Nanobody designs against ribosomal protein uL30

The target was large ribosomal subunit protein uL30 from Thermotoga neapolitana: MPKKLKIKLVKSPIGYPWDQKDTVKRLGLRRMNQVVIKDDCPQIRGMIRKVRHLVEVEEVEEGGNEA

The starting nanobody, numbered sequentially along its chain, was: QVQLVESGGGLVQPGGSLRLSCAASGSIYSDSGRGWYRQAPGKQRELVAHINSGGRTKYADSVKGRFTISRDNAKNTVYLQMNSLKPEDTAVYYCNEYYSYRSIRTGRDIILYKSWGQGTQVTVSS

Backbone model:
Amino acid sequence: MPKKLKIKLVKSPIGYPWDQKDTVKRLGLRRMNQVVIKDDCPQIRGMIRKVRHLVEVEEVEEGGNEA
Amino acid sequence: QVQLVESGGGLVQPGGSLRLSCAASGSIYSDSGRGWYRQAPGKQRELVAHINSGGRTKYADSVKGRFTISRDNAKNTVYLQMNSLKPEDTAVYYCNEYYSYRSIRTGRDIILYKSWGQGTQVTVSS
Repeated sequence: MPKKLKIKLVKSPIGYPWDQKDTVKRLGLRRMNQVVIKDDCPQIRGMIRKVRHLVEVEEVEEGGNEA
Repeated sequence: QVQLVESGGGLVQPGGSLRLSCAASGSIYSDSGRGWYRQAPGKQRELVAHINSGGRTKYADSVKGRFTISRDNAKNTVYLQMNSLKPEDTAVYYCNEYYSYRSIRTGRDIILYKSWGQGTQVTVSS
């Protein structure tokens, strides 16, 4: 049922292996505390698992009643 | 990818009216919300109005009853009809595109601003 994943960069990738830094970049996370919304799919879940110690993830759905 | 261009600003006397337009170019998603913000010199940027993809609107208290936001999805354009203008409405008006999500866990709304226009000046003076 969840449609999207909210992903927030909460820990600096500095000092971590290059592949983890690249994964953060490929998720579109360029700054600390930046939030991106991605589709909930196996590729995105795999990327999150690789950097789970650097991000917070929340399941969200499209839409909202506030303008 | 998306460029927002405001138009319709200008100089108007108190009590007058203006209609702002914000045309979007490039790829537009029909599920986005649109909004207007304004910023006067030396003041914080403030919300004027939002309209979500379903057409629900929200207005700042200072403009309720005087301003009306609307959208034309076929033209990828959002409008702000400003009536009964006052000198305190003087500002640069910015349009934006935003997405609204809801946390499945908490039910709270999450608004992410995607793009902003460059602004159009509205000046209300006698």

All structures and outcomes here are computed predictions, judged at the binding interface, and none was measured.

The first mutant carried I111→V in CDR3, where the isoleucine had no stable contact with the target. Computed binding was essentially unchanged, and the starting design remained the parent sequence. The valine only grazed target E66, so the missing methyl group probably had little to do at the interface.

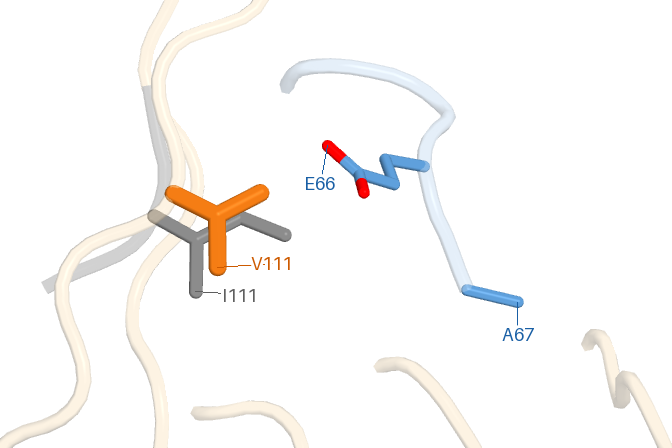
I111→V near target E66 and A67, with the old side chain in gray, the new one in orange and target residues in blue. Throughout, dashed lines are the polar contacts of just the one model drawn; only those that persist from model to model count as bonds in the text.

Next came H50→V in CDR2 with S100→Q, Y101→S and D109→Q in CDR3. H50 had rested on target A67, S100 had bonded backbone to backbone with G63, Y101 had lain against I37, V60, E61 and E62, and D109 had sat near the like charge of E66. The calculation strongly disfavored this mutant and found no reliable pose. Losing the broad tyrosine ring was a plausible cause, though it was not tested alone.

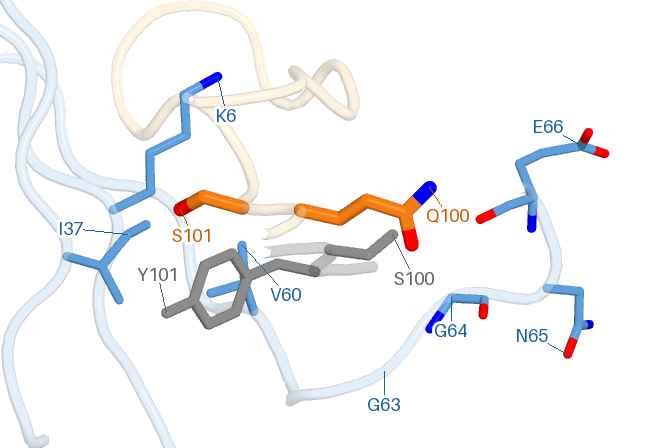
Y101→S and S100→Q, overlaid on the parent pose, with target I37, V60 and G63.

Another mutant combined S103→A, D109→I and I110→G in CDR3. S103 had hydrogen-bonded to target E58, D109 had been close to E66, and I110 had brushed K6, E58 and V60. It ranked higher and became the parent sequence. A103 lay against target E58 and I109 against G64, while G110 made no lasting contact. Elsewhere, binder D31 gained a salt bridge to target K4, S53 a hydrogen bond to E62, and Y99 a contact with I37, as Y101 left I37 and E62. This wider rearrangement may explain the gain, which could not be assigned to one change.

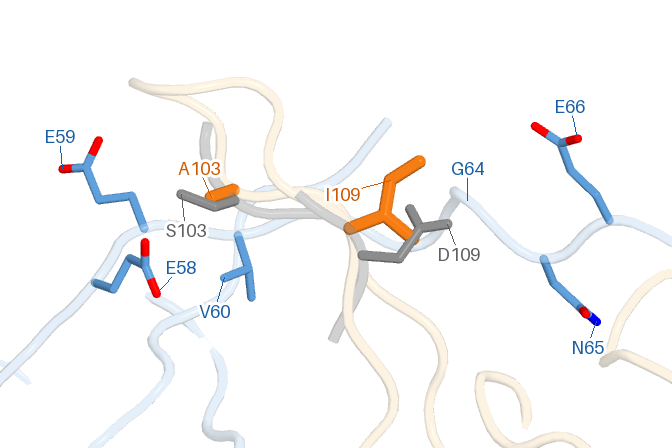
S103→A and D109→I with target E58, G64 and E66.

N52→D, Y99→F, I104→Y and L112→Y were then made together. N52 had skimmed target N65, Y99 had touched K4, I37 and E62 and bonded to the E62 backbone, I104 had lain along K3 and E59 to E61, and L112 had covered V35 and I37. Computed binding fell sharply, with no dependable pose. Two bulky rings may have crowded sites that suited aliphatic side chains.

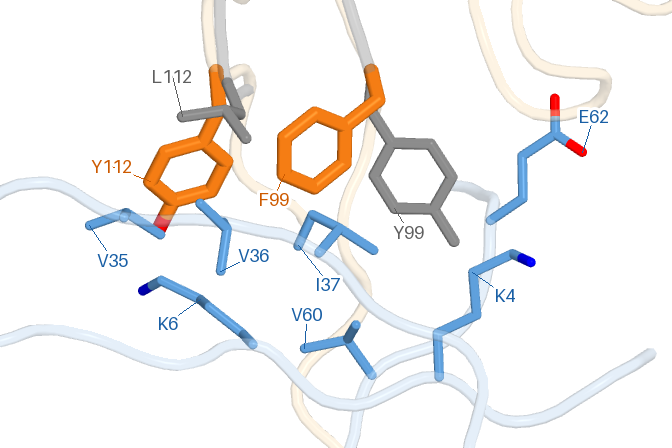
Y99→F and L112→Y, overlaid on the parent pose, with target V35, I37 and E62.

The following mutant had R56→N, Y101→V, R102→E and I104→T. R56 had grazed the target's tail, N65 to A67. Y101 had contacted target K6, V60 and G63, R102 had formed a salt bridge with E61, and I104 had lain along the neighboring strand residues. It ranked far lower and could not be placed with confidence. A glutamate facing target E61 would be expected to repel it, and the smaller residues at 101 and 104 offered less surface to bury.

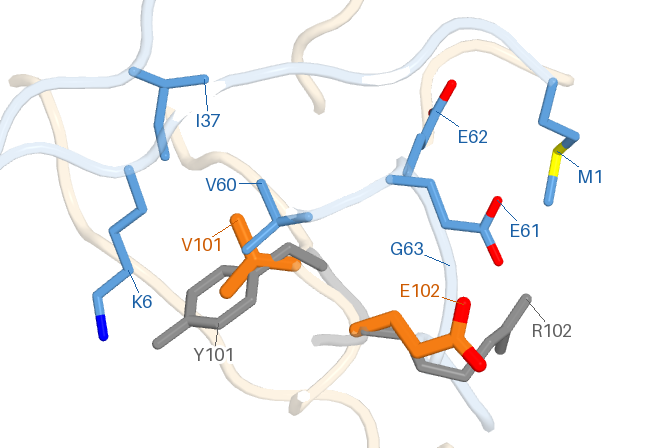
Y101→V and R102→E, overlaid on the parent pose, with target K6, V60 and E61.

I109→D alone restored the starting residue where isoleucine had rested on target G64. The ranking hardly moved, and the parent sequence was kept. Aspartate made the same contact, although binder R102 lost its salt bridge to target E61. Removing the charge at 109 was therefore unlikely to explain the earlier gain by itself.

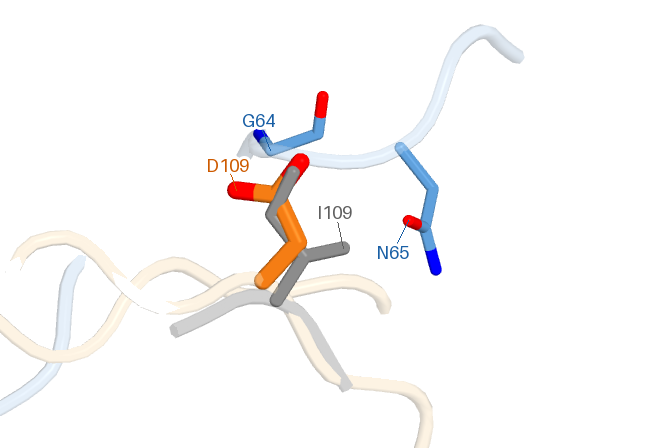
I109→D beside target G64 and N65.

D31→E, H50→R, Y98→F and R102→N altered all three CDRs. D31 and R102 had formed salt bridges with target K4 and E61, respectively, while H50 had brushed N65 and Y98 had hydrogen-bonded to it. This mutant was expected to be a much weaker binder, and its pose was uncertain. Removing both the arginine's charge and the tyrosine's hydroxyl may have cost too many polar links.

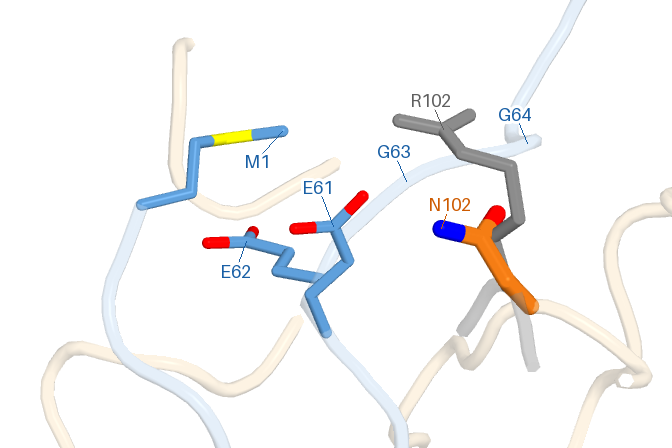
R102→N, overlaid on the parent pose, with target E61, E62 and G63.

Y98→L, on its own, replaced the CDR3 tyrosine that hydrogen-bonded to target N65. Computed binding went down. The leucine settled against target E66, and binder R102 added packing with E61. Leucine has no hydrogen-bonding side chain, and these contacts apparently did not make up for the lost link to N65.

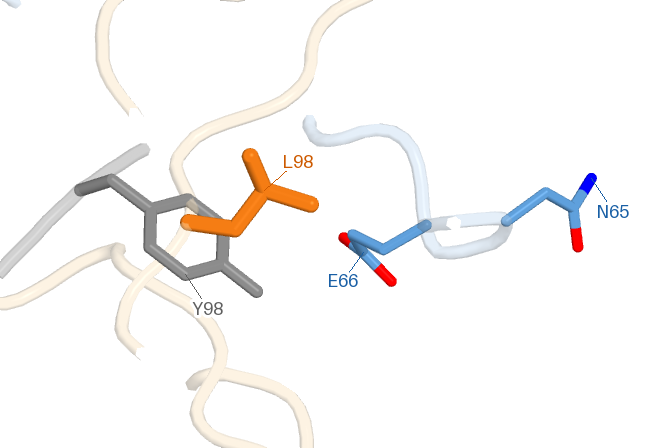
Y98→L with target N65 and E66.

K58→W in CDR2 was combined with S100→R, Y101→L and R102→W. Binder K58 had only skimmed target E66 and A67, whereas S100, Y101 and R102 had paired with the backbone at G63 and E61 and reached N65, K6 and V60. The modelled interface deteriorated severely, leaving no trustworthy pose. Backbone bonds need close approach, which the large new side chains may have obstructed.

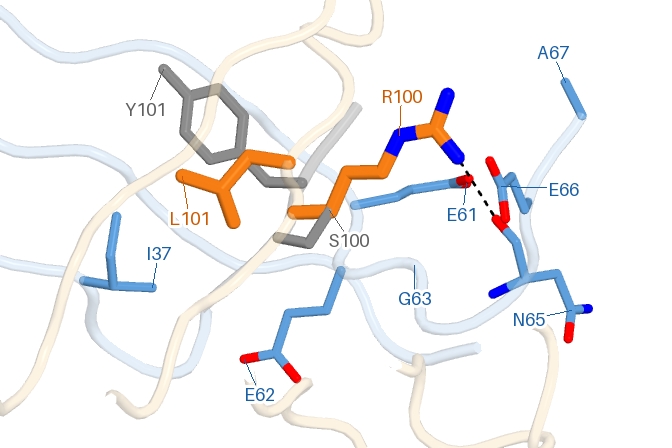
S100→R and Y101→L with target I37, E61, G63 and N65.

Then came D31→Y, Y101→F, R102→D and I104→R. D31 and R102 had supplied salt bridges to target K4 and E61, Y101 a hydrogen bond to K6, and I104 packing that extended to K3. The mutant was heavily disfavored by the calculation and had no convincing pose. Neither salt bridge could survive these changes, and the new charges at 102 and 104 probably clashed with target E61 and K3.

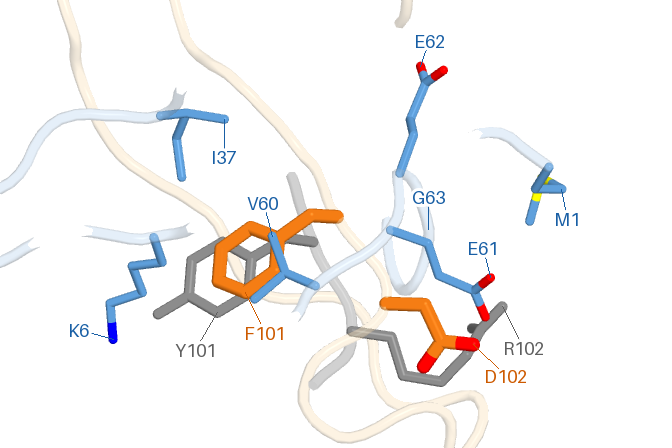
Y101→F and R102→D, overlaid on the parent pose, with target K6, V60 and E61.

S53→W, S100→G, A103→G and I109→S formed another mutant. S53 had hydrogen-bonded to target E62, S100 had met G63 and N65, A103 had touched E58, and I109 had touched G64. It ranked much lower, without a reliable pose. Tryptophan may not have fitted the serine's site, and two more glycines could have made CDR3 too flexible.

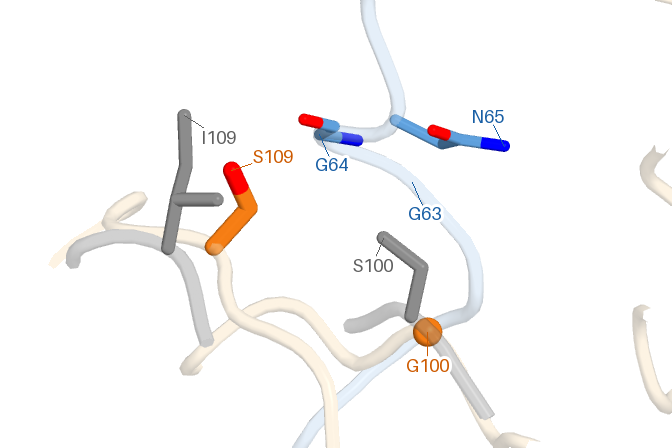
S100→G and I109→S, overlaid on the parent pose, with target G63, G64 and N65.

The single change A103→W replaced the methyl group resting on target E58. Computed binding dropped steeply. The tryptophan lay on target V60 instead, and binder Y101 lost its hydrogen bonds to K6 and G63 while R108 lost a salt bridge to E58. Binder N52 and R102 gained contacts, but the indole seemed too large to fit without disturbing the loop.

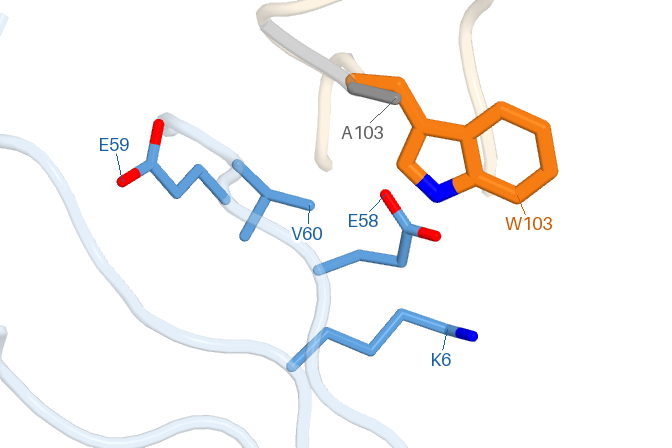
A103→W with target K6, E58 and V60.

N52→V, K58→I and T106→I replaced three peripheral polar residues. Binder N52 had grazed target N65, K58 had grazed E66 and A67, and T106 had grazed E58. The calculation disfavored the mutant. V52 packed against target N65 and I58 against N65 and E66, while I106 had no steady partner. The added contacts did not explain the decline, though nonpolar groups may be a poor match for this polar tail.

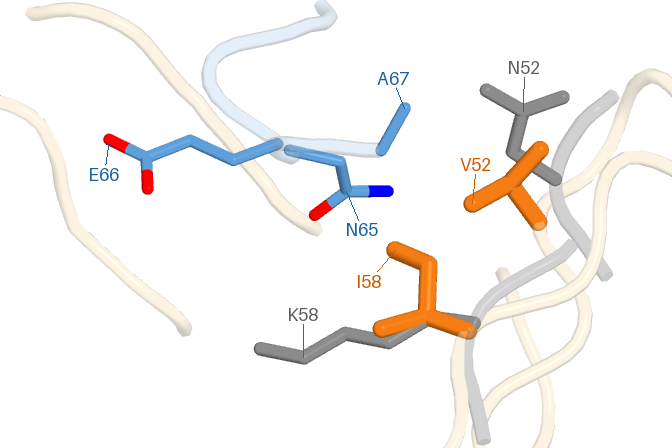
K58→I and N52→V with target N65, E66 and A67.

Y98→D, S100→Q, A103→I and R108→I all fell in CDR3. Y98 had bonded to target N65, S100 had met G63 and N65, A103 had touched E58, and R108 had bridged to E58 while lying near the like charge of K6. The modelled interface improved, and this became the parent sequence. Q100 kept the backbone bond to target G63 and added a hydrogen bond to the E66 backbone, I103 lay on E58, and D98 and I108 made no stable contacts. Binder H50 took over the bond to target N65, perhaps making the tyrosine dispensable. Binder Y29 gained packing on I37 and S53 a backbone bond to E62, while Y99 left E62 and Y101 lost its bond to K6. Glutamine's reach and relief of the repulsion from K6 were both possible contributors.

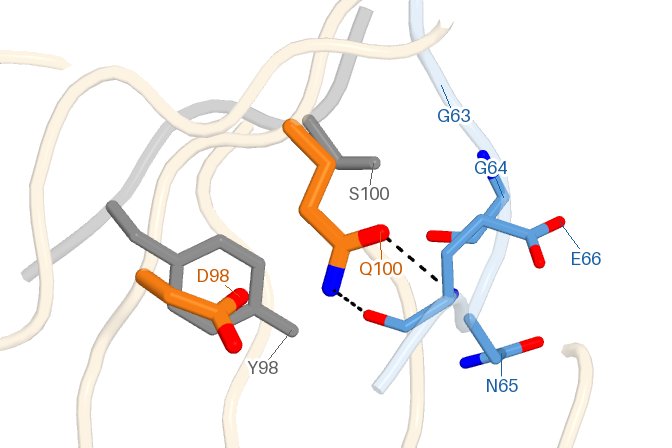
S100→Q and Y98→D with target G63, N65 and E66.

S32→N changed a CDR1 serine that had no persistent target contact. The mutant ranked higher and was carried forward as the parent sequence. The asparagine had no such contact either, so the contacts offered no explanation.

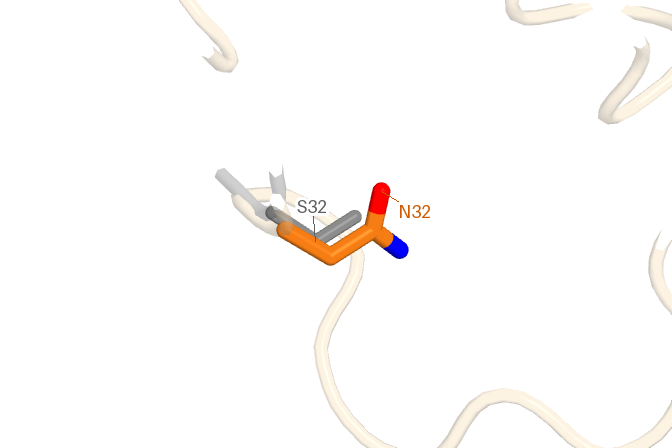
S32→N, with no target residue close enough to be drawn.

S53→F, R105→H and K114→Y came next. S53 had held target E62 through both backbone and side-chain hydrogen bonds, R105 had formed a salt bridge with E58, and K114 had brushed A67. A far weaker binder was predicted. F53 and H105 both lost contact, and Y114 merely grazed target I37. Binder D31 came near the like charge of E62 and Y29 left I37, although R56 and Y101 gained contacts. Losing partners for two target glutamates was the likely cost.

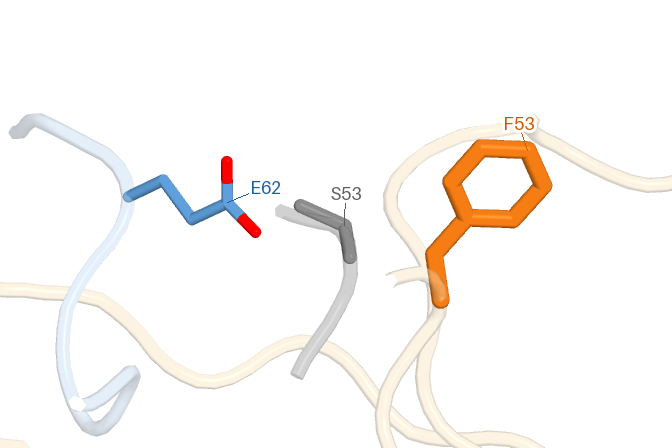
S53→F beside target E62.

N52→L, S53→M and T57→R were all in CDR2. S53 had anchored target E62, N52 had skimmed E62, G64 and N65, and T57 had skimmed N65. Computed binding went down a long way. The pose shifted, with M53 against target G63 and no steady contact for L52 or R57. Binder Y99 picked up E62 and Y101 picked up I37, but Y29 and D31 lost their holds on I37 and K4. As with phenylalanine, methionine could not replace the serine's hydroxyl, which may have helped fix the orientation.

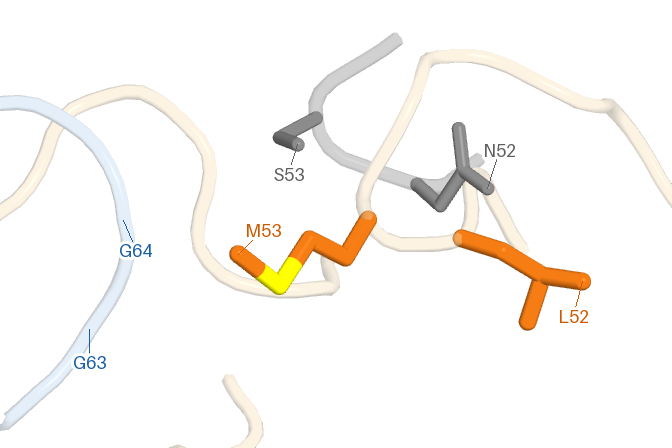
S53→M and N52→L with target G63 and G64, the old binder overlaid on the new pose.

N32→S, Q100→S and I109→D restored three starting residues, alongside G54→A. N32 had made no stable contact, G54 had brushed target E62, Q100 had bonded to the backbone of G63 and E66, and I109 had rested on E66. The mutant ranked lower. S100 kept only the G63 bond, D109 just grazed G63 and G64, and S32 and A54 had no partners. Binder R56 lost its bond to target N65 and R102 its salt bridge, while Y101 and L112 gained packing on I37. A looser hold on the tail and the reversal at 32 may both have mattered.

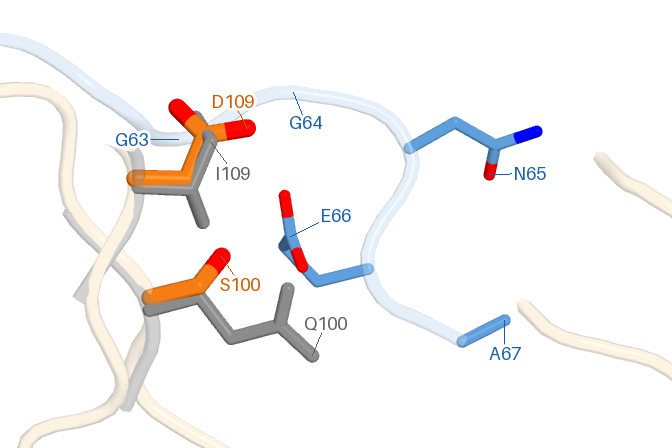
Q100→S and I109→D with target G63, G64 and E66.

I51→R, N52→Y, Y99→F and R102→P were made together. I51 and N52 had lightly touched the target around N65, Y99 had lain on I37, and R102 had held E61 by its backbone, packing and a salt bridge. The calculation strongly disfavored this mutant and gave no credible pose. Proline lacks both the charge and the backbone NH of arginine, so it may have broken the pairing with the target strand.

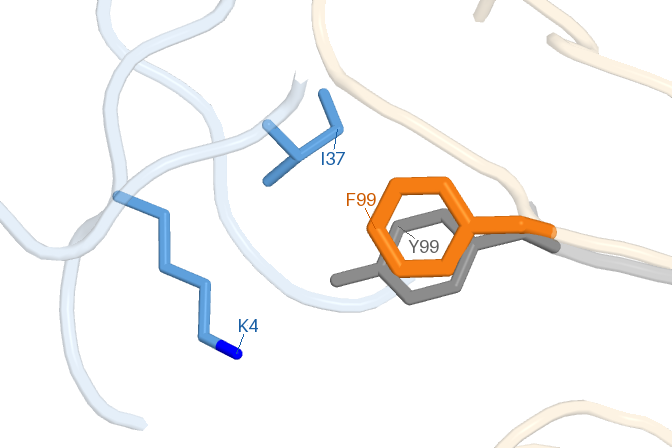
Y99→F, overlaid on the parent pose, with target K4 and I37.

The best design was the S32→N mutant, which also carried Y98→D, S100→Q, S103→I, R108→I, D109→I and I110→G relative to the start. It ranked far above the starting design and had a confidently predicted interface: QVQLVESGGGLVQPGGSLRLSCAASGSIYSDNGRGWYRQAPGKQRELVAHINSGGRTKYADSVKGRFTISRDNAKNTVYLQMNSLKPEDTAVYYCNEDYQYRIIRTGIIGILYKSWGQGTQVTVSS

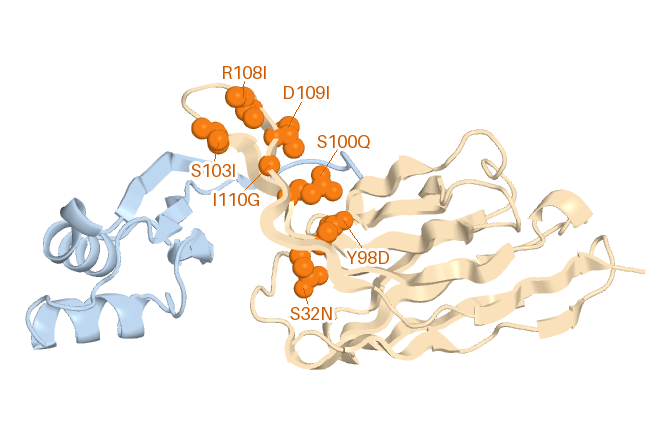
The whole final complex, with the target in pale blue, the binder in pale orange and side chains that differ from the start as orange spheres.

On this target, the predictions favored a CDR3 running alongside E59 to G63, with backbone hydrogen bonds from binder positions 100, 102 and 104. Charged target residues had complementary partners: binder R102 for E61, R105 for E58 and D31 for K4, with the small hydroxyl-bearing S53 for E62. Nonpolar packing came from binder Y29 and Y99 on target I37, Y101 on K6 and V60, I104 along the strand, and L112 on V35. The target's tail was held by hydrogen bonds from binder H50, R56 and Q100. Position 103 accommodated alanine or isoleucine, and asparagine was favored over serine at 32 for no evident reason.

The calculation disfavored tryptophan at 103, and leucine at 98 when that tyrosine held target N65. Every mutant that replaced binder S53, Y101, R102 or I104 also ranked far lower. Those always carried several changes, so the individual effects remain inferred, but the predictions argue against large nonpolar residues at 53, acids or proline at 102, and loss of the packing at 101 and 104.